Substitutions in a minibinder against a cysteine dioxygenase family protein

The target is a cysteine dioxygenase family protein from Allopusillimonas, possibly a single domain of it.

Target sequence: MARKIDLACQGAADKLPQAVARILCEQGSDAVLLTPEQCKGNDQCYTRHLLYADPAGRYTVVAIVWSPGQQTPVHAHYTWCAYRVFSGSLEEDRYQWDAGHACAHHGATVARVAGQTGFGHAGMDQIHRLRNTSAHPAISIHVYGVDAARVSTHVNRLAPEAHESQREAELA

Starting binder sequence: MAKKLKRRVRALARELKQNPGVFSGPYEEFYQKAEQRLEELKASGDEDSEEAKEIAAFMAELKRLMQRAFAKKGR

Computed backbone of the complex, before any changes:
Amino acid sequence: MARKIDLACQGAADKLPQAVARILCEQGSDAVLLTPEQCKGNDQCYTRHLLYADPAGRYTVVAIVWSPGQQTPVHAHYTWCAYRVFSGSLEEDRYQWDAGHACAHHGATVARVAGQTGFGHAGMDQIHRLRNTSAHPAISIHVYGVDAARVSTHVNRLAPEAHESQREAELA
Amino acid sequence: MAKKLKRRVRALARELKQNPGVFSGPYEEFYQKAEQRLEELKASGDEDSEEAKEIAAFMAELKRLMQRAFAKKGR
């Protein structure tokens, strides 16, 4: 997996996210071995486990564990990304940015079952939310175009829905 | 905002001691909301207020902890 991603990084930058999604798709279900610890989530929020950090800092691979009902906020990305559902299922809600009102409007929802992939470029043209709406845990494998120290700060770019001002009370 | 950020800094520090190489999602969101608040204070001319200074200080600490979550571990 990492060797194929390393080769893809030498190619065209604008095609990198879809190339990585293809690599994730081609690995099959038996090509990624997660330890029992890497499959553990928590009941507060989705949990990221570091799987691989490119020594040159070009990309980082994580597993994300989604207990039932867990989701991301609505967000775009500061970098390119690709993911594959490893087990269980996720729903991907897709949004369009309304620059005039600085908010995101829901467009469509796509179901992702194990083996299916998604990818995105940096910027506001691709906005989504991932959710585990099932009664079972889900795990997905994600590749982000940043070094490991920046995964927590330089990937997800909040893109609030029109009604998300009501959600600021959650911080109280 | 600053008191909420202080609680999040302490919570993340505890989490990192217990679970190296693992990072829960909510801290990134709180960091970005703090950035938005600081931009609001700049726009209103309050960038030198005590609120702005406290937010900036706790934001910086939260960022340092967040970046350490996946830093090389010596374990």

All structures and binding outcomes described here come from computation, and none has been measured.

The first variant, R7E + F23L, is predicted to bind more weakly than the starting design, which remains the reference, meaning the best design so far. The binder's Phe23 lies in a short strand, hydrogen-bonds backbone to backbone with target Arg48, and packs against target Arg48 and Ser152. Leucine may fit there less well, but the charge reversal at binder position 7, which has no steady target contact, could also be responsible. The variant has no reliable modelled pose to decide between them.

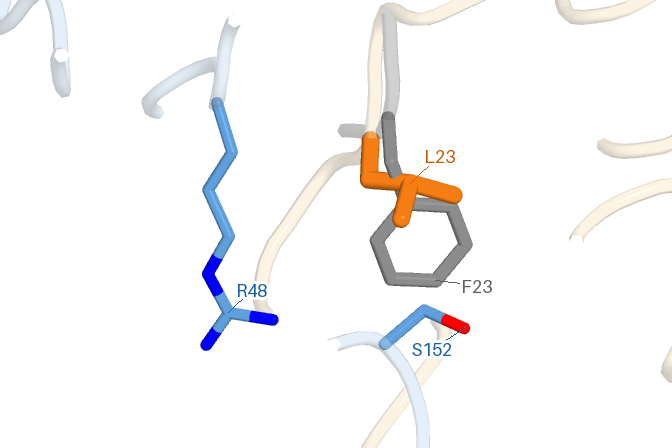
F23L beside target Arg48 and Ser152, with the old side chain gray, the new one orange and target residues blue. Here and below, any dashes link polar atoms that lie close in one sampled model; some don't hold up in repeat predictions, and the text doesn't count them.

With S24N + G25S + M66D + Q67I, the modelled interaction gets weaker. In the reference, binder Ser24 hydrogen-bonds to target Asn42, and binder Gly25 makes a backbone hydrogen bond with target Tyr46. In the binder's third helix, Met66 and Gln67 rest on target Ser152 and Ala149. A side chain at 25 might crowd the backbone pairing, and aspartate is a poor substitute for methionine in packing, but neither effect is isolated.

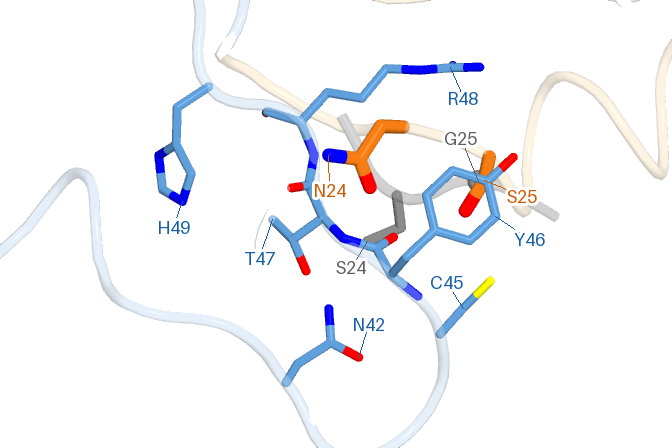
S24N and G25S, laid onto the reference pose, near target Asn42, Tyr46 and Arg48.

Q67A alone is predicted to diminish binding. Alanine shortens the binder side chain that lies against target Ala149 and removes its amide. Lost contact is a plausible cause in this reference, though the variant cannot be placed with confidence.

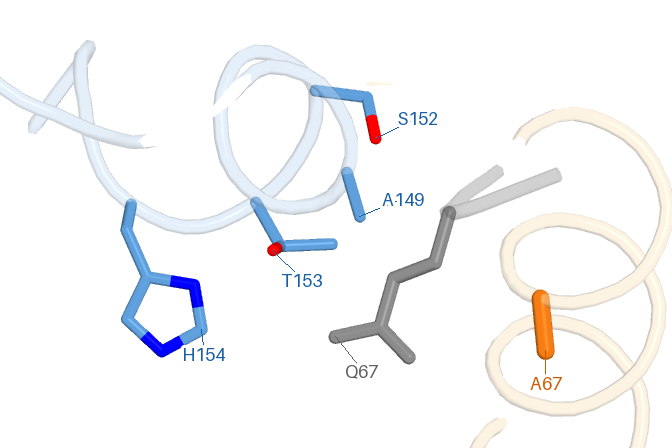
Q67A, laid onto the reference pose, near target Ala149, Ser152 and Thr153.

P26K improves predicted binding and becomes the reference. Pro26, near the start of the binder's second helix, only grazes target Cys45. The longer, flexible lysine packs against Cys45 and hydrogen-bonds to Gln44 in the same target loop, which may explain the gain. The pose also shifts, so that binder Gln67 gains a hydrogen bond to target Thr153 and binder Glu29 leaves target Leu158.

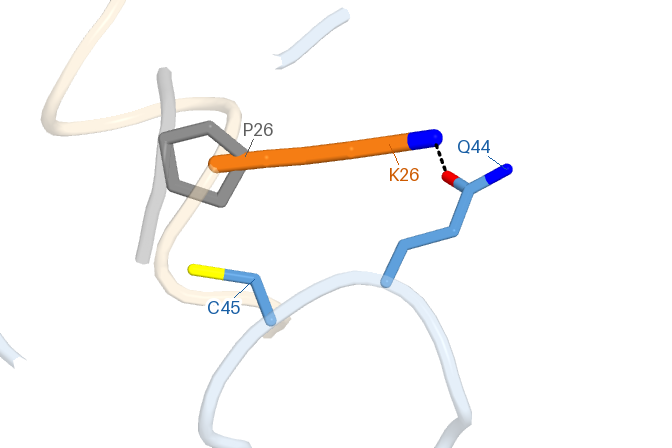
P26K beside target Gln44 and Cys45.

The variant E28Y + Q32H + M66Q + R75S is far less likely to bind, by the model. Tyrosine cannot replace the salt bridge between binder Glu28 and target Arg48, making this substitution a natural suspect. However, the variant also alters binder Gln32, which meets target Asn156 and Leu158, and binder Met66, which lies on target Ser152 and Thr153. The binder's terminal Arg75 has little contact to lose.

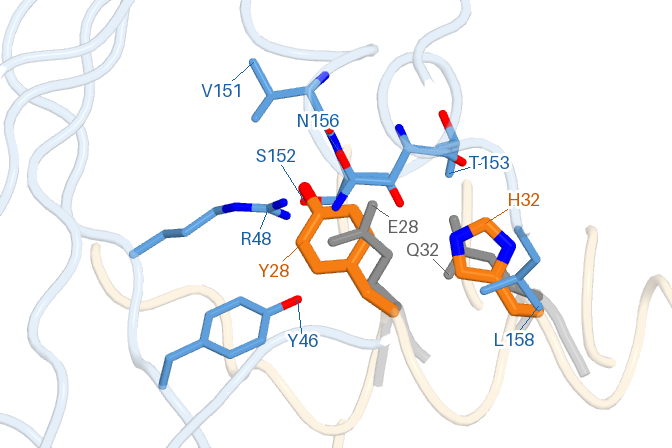
E28Y and Q32H, laid onto the reference pose, near target Arg48, Asn156 and Leu158.

E29D sharply reduces predicted binding. The binder's Glu29, in the second helix, packs against target Pro73. Aspartate keeps the charge but is one methylene shorter and less favorable in a helix. Reach or helix stability may matter in this reference, although one small contact hardly explains so large a loss.

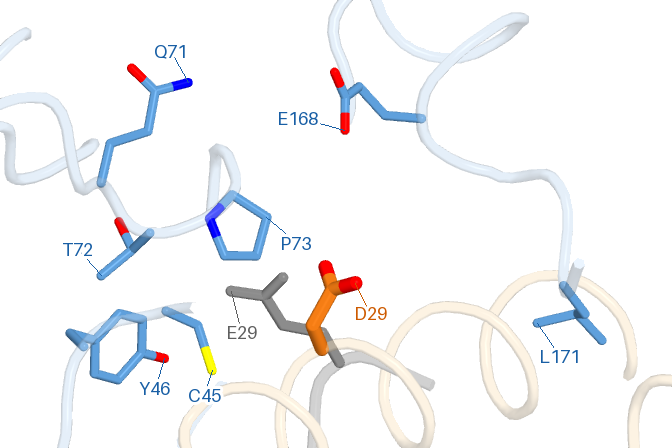
E29D near target Tyr46, Thr72 and Pro73.

For G25S + M66S + Q67W + G74H, the modelled interaction gets much weaker. Binder Gly25 again acquires a side chain next to target Tyr46. Serine at 66 offers less surface to target Ser152 and Thr153, and tryptophan at 67 puts a bulky ring in place of the amide bonded to Thr153. Binder Gly74 only brushes target Leu50. With no dependable pose, the loss cannot be assigned to any one change.

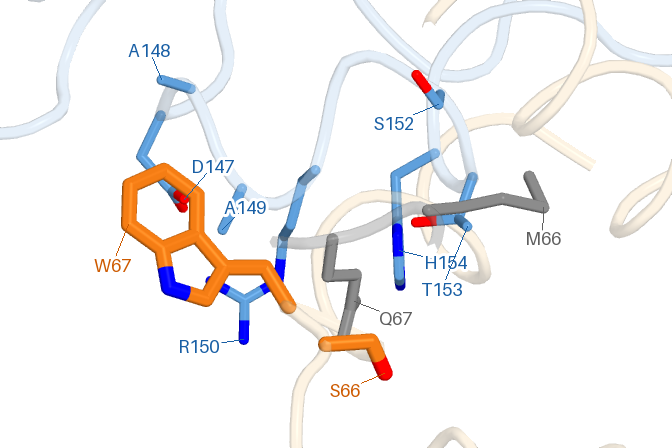
Q67W and M66S, laid onto the reference pose, near target Ala149, Ser152 and Thr153.

R8Y + V22E + E28A + R75V is expected to be a much weaker binder. Binder positions 8 and 75 have little or no contact with the target. The likelier causes are alanine at 28, which cannot form the salt bridge to target Arg48, and glutamate at 22, which brings a charge where valine packs against target His49.

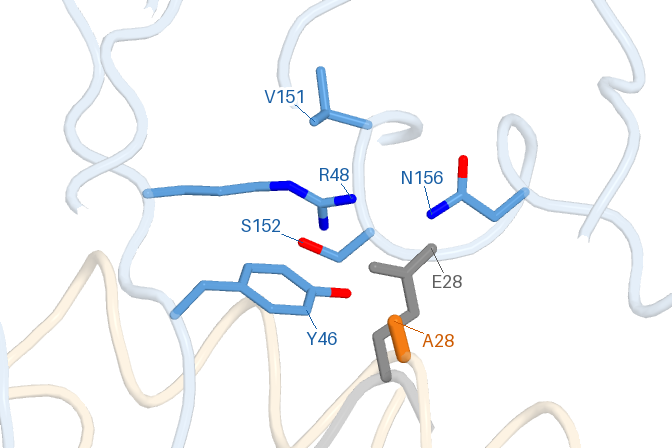
E28A, laid onto the reference pose, near target Arg48, Ser152 and Asn156.

K26W reduces predicted binding. The binder's lysine reaches target Gln44 and Cys45 with a slender chain and a polar tip. Tryptophan is large and rigid, and its result suggests that simply offering this loop more surface is not enough.

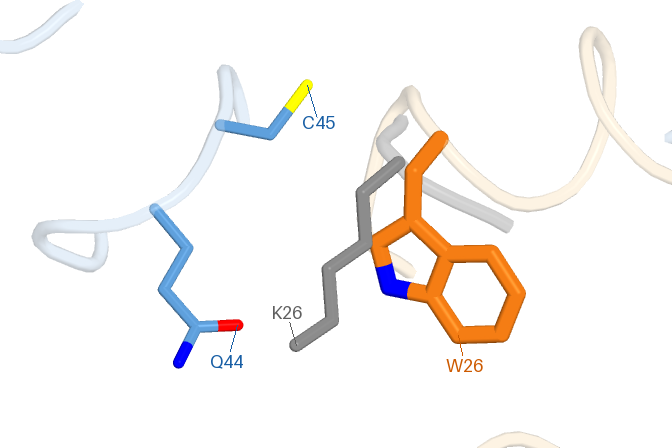
K26W beside target Gln44 and Cys45.

With F70A, the binder is much less likely to bind, by the model. Phe70, in the loop after the binder's third helix, packs against target Arg48, Leu50, Val62, Ala148 and Val151. A methyl group cannot cover this largely nonpolar patch as the ring does, so the substitution probably removes a hydrophobic anchor.

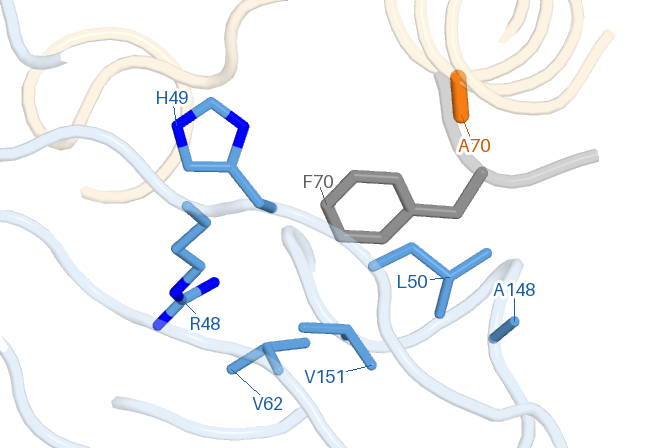
F70A among target Arg48, Leu50, Val62, Ala148 and Val151.

Q32F is predicted to diminish binding. The binder's Gln32 hydrogen-bonds to the backbone of target Asn156 and packs on target Leu158. Phenylalanine cannot make that bond, and its rigid ring may fit poorly against this target strand, though no reliable pose confirms this.

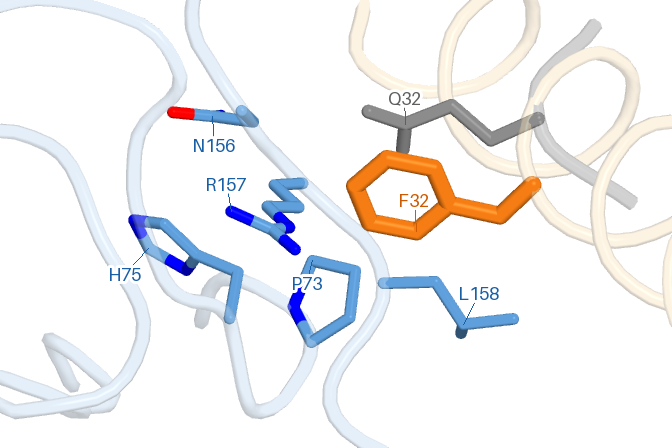
Q32F near target Pro73, Asn156 and Leu158.

F23I + K33R is predicted to boost binding greatly, and both substitutions enter the reference. Binder Ile23 keeps the backbone hydrogen bond to target Arg48 but gives up packing on target Ser152. Its beta-branched side chain favors strands, which could explain why this variant fares better than the one carrying leucine. Binder Arg33 packs on target Leu158, whereas lysine has no steady contact.

Nearby, binder Glu28 gains packing on target Arg48 and a hydrogen bond to Ser152, and binder Val22 picks up target Thr47. Binder Gly21 loses its backbone bond to target Leu50, and binder Met66 and Gln67 lose their packing and hydrogen bond, respectively, with target Thr153. Either substitution, or both, may drive the improvement.

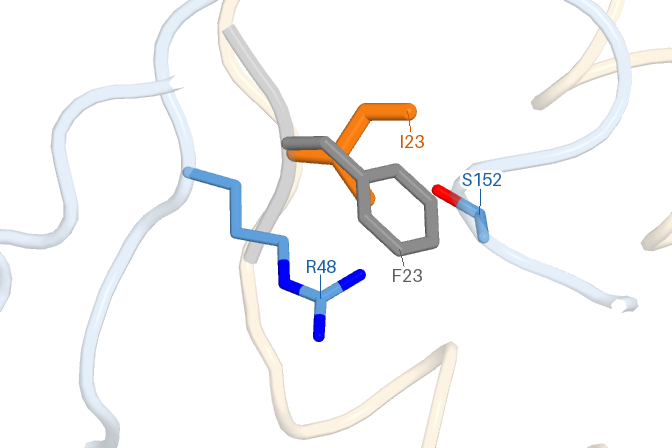
F23I beside target Arg48 and Ser152.

Q18K + E29D + Q32M + Q67A leaves predicted binding about unchanged, and the reference is kept. Binder Asp29 loses glutamate's hydrogen bond to target Tyr46 and scarcely reaches Pro73. The flexible binder Met32 spreads across target Pro73, Asn156, Arg157 and Leu158. Binder Ala67 still packs on target Ala149, without glutamine's hydrogen bond, and position 18 stays out of contact. E29D and Q67A are each unfavorable alone in earlier references, so either methionine compensates or the newer background tolerates them.

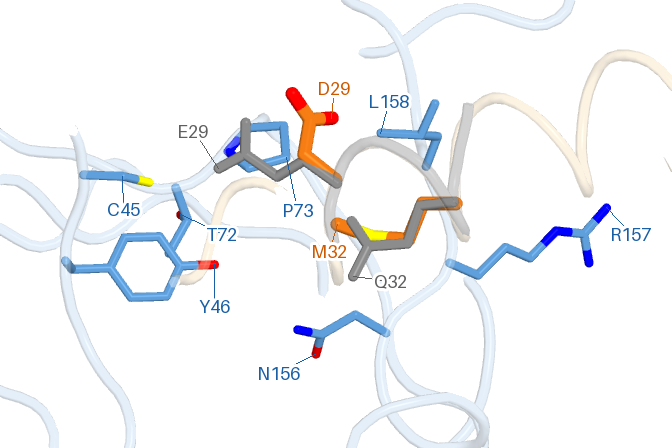
Q32M and E29D near target Tyr46, Pro73, Asn156 and Leu158.

The pair E40Q + F70V makes the modelled interaction much weaker. Binder position 40 has no steady target contact before or after. Binder Val70 retains target Ala148 but loses Arg48, Leu50 and Val151. Together with F70A, this suggests that the patch needs a large side chain as well as a nonpolar one.

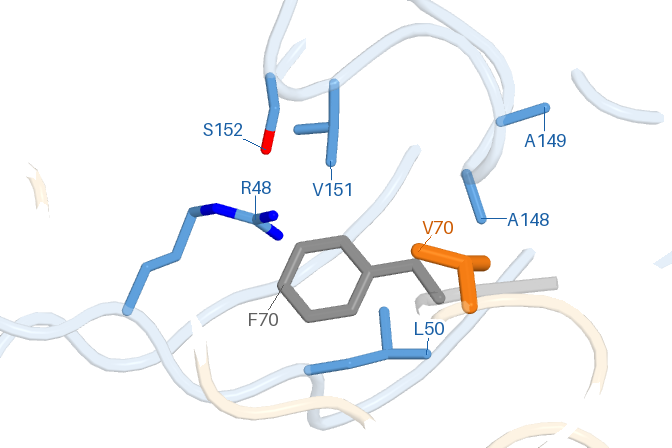
F70V near target Arg48, Leu50, Ala148 and Val151.

For G25W + E28D + E35L + Q67V, predicted binding is greatly reduced. Tryptophan adds bulk where binder Gly25 pairs with target Tyr46, and aspartate at 28 may be too short to engage both target Arg48 and Ser152. Leucine at 35 and valine at 67 cannot make the side-chain hydrogen bonds to target Tyr78 and the Ala149 backbone. Any of these changes could contribute.

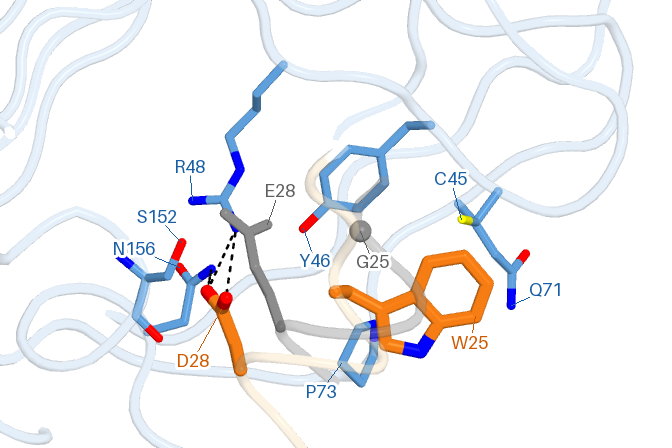
E28D and G25W near target Tyr46, Arg48 and Ser152.

V22S + Q36H + E40Q + S44A is expected to be a stronger binder and becomes the reference. Binder Ser22 gives up valine's packing on target Thr47 but stays against His49 and adds a hydrogen bond to it. Binder His36 extends the packing at target Leu158 to Pro160. Binder Gln40 only grazes target Ser165, and Ala44 has no steady contact.

Binder Gly21 regains its backbone bond to target Leu50, while binder Lys26 stops packing on target Cys45, and binder Glu29 and Gln67 lose their bonds to target Tyr46 and Ala149. Positions 22 and 36 are plausible sources of the gain, but neither is tested alone. The presence of E40Q here further points to F70V as the cause of the earlier loss.

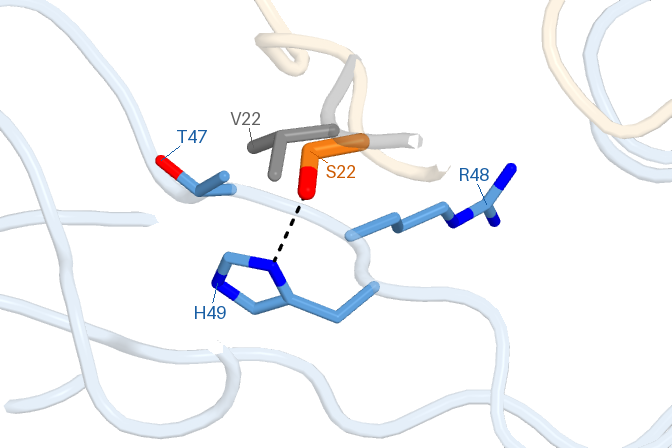
V22S beside target Thr47, Arg48 and His49.

S24W + E28H + Q32H + R33L is far less likely to bind, by the model. Histidine at 28 removes the binder's salt bridge to target Arg48, and tryptophan replaces a small serine lying close to target Asn42 and Tyr46. The substitutions at 32 and 33 alter side chains that rest on target Leu158. No trustworthy pose emerges to separate these effects.

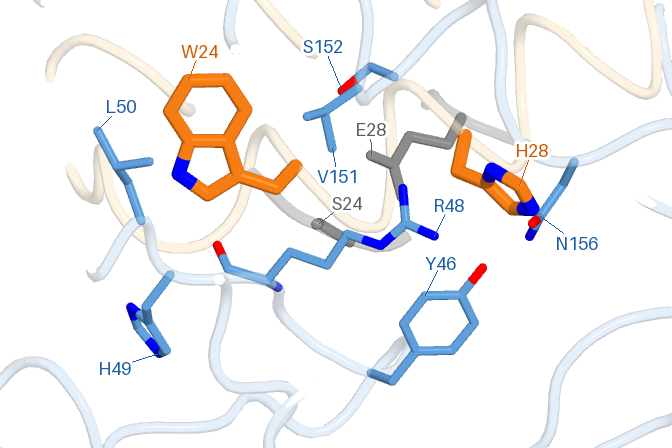
S24W and E28H, laid onto the reference pose, near target Tyr46, Arg48 and Ser152.

The best design overall carries V22S + F23I + P26K + K33R + Q36H + E40Q + S44A. It is predicted to bind far more strongly than the starting design, and its interface is modelled with confidence.

Final binder sequence: MAKKLKRRVRALARELKQNPGSISGKYEEFYQRAEHRLEQLKAAGDEDSEEAKEIAAFMAELKRLMQRAFAKKGR

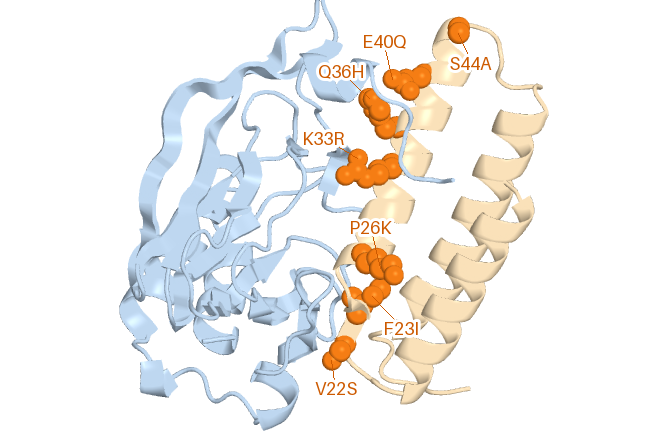
The final complex, with the target pale blue, the binder pale orange and side chains that differ from the start as orange spheres.

The predictions favor a binder whose backbone, at positions 21, 23 and 25, pairs with target Leu50, Arg48 and Tyr46. Along this stretch they favor serine at 22 for target His49, isoleucine at 23, and a long polar side chain at 26 for target Gln44. The clearest requirement is a large hydrophobic residue, here Phe70, over target Leu50, Ala148 and Val151. Glu28 facing target Arg48 and Ser152, and Gly25, both appear worth keeping, since every variant replacing either fares worse, though always alongside other substitutions.

Around target Leu158, the predictions favor a flexible glutamine, or perhaps methionine, at binder position 32, with arginine at 33 and histidine at 36. Binder Glu35 against target Tyr78 and Met66 against target Ser152 also remain in the interface. The changes to avoid are a small side chain at 70 and bulky aromatic rings at 26 or 32, while shortening Glu29 or Gln67 is a risk that depends on the rest of the design.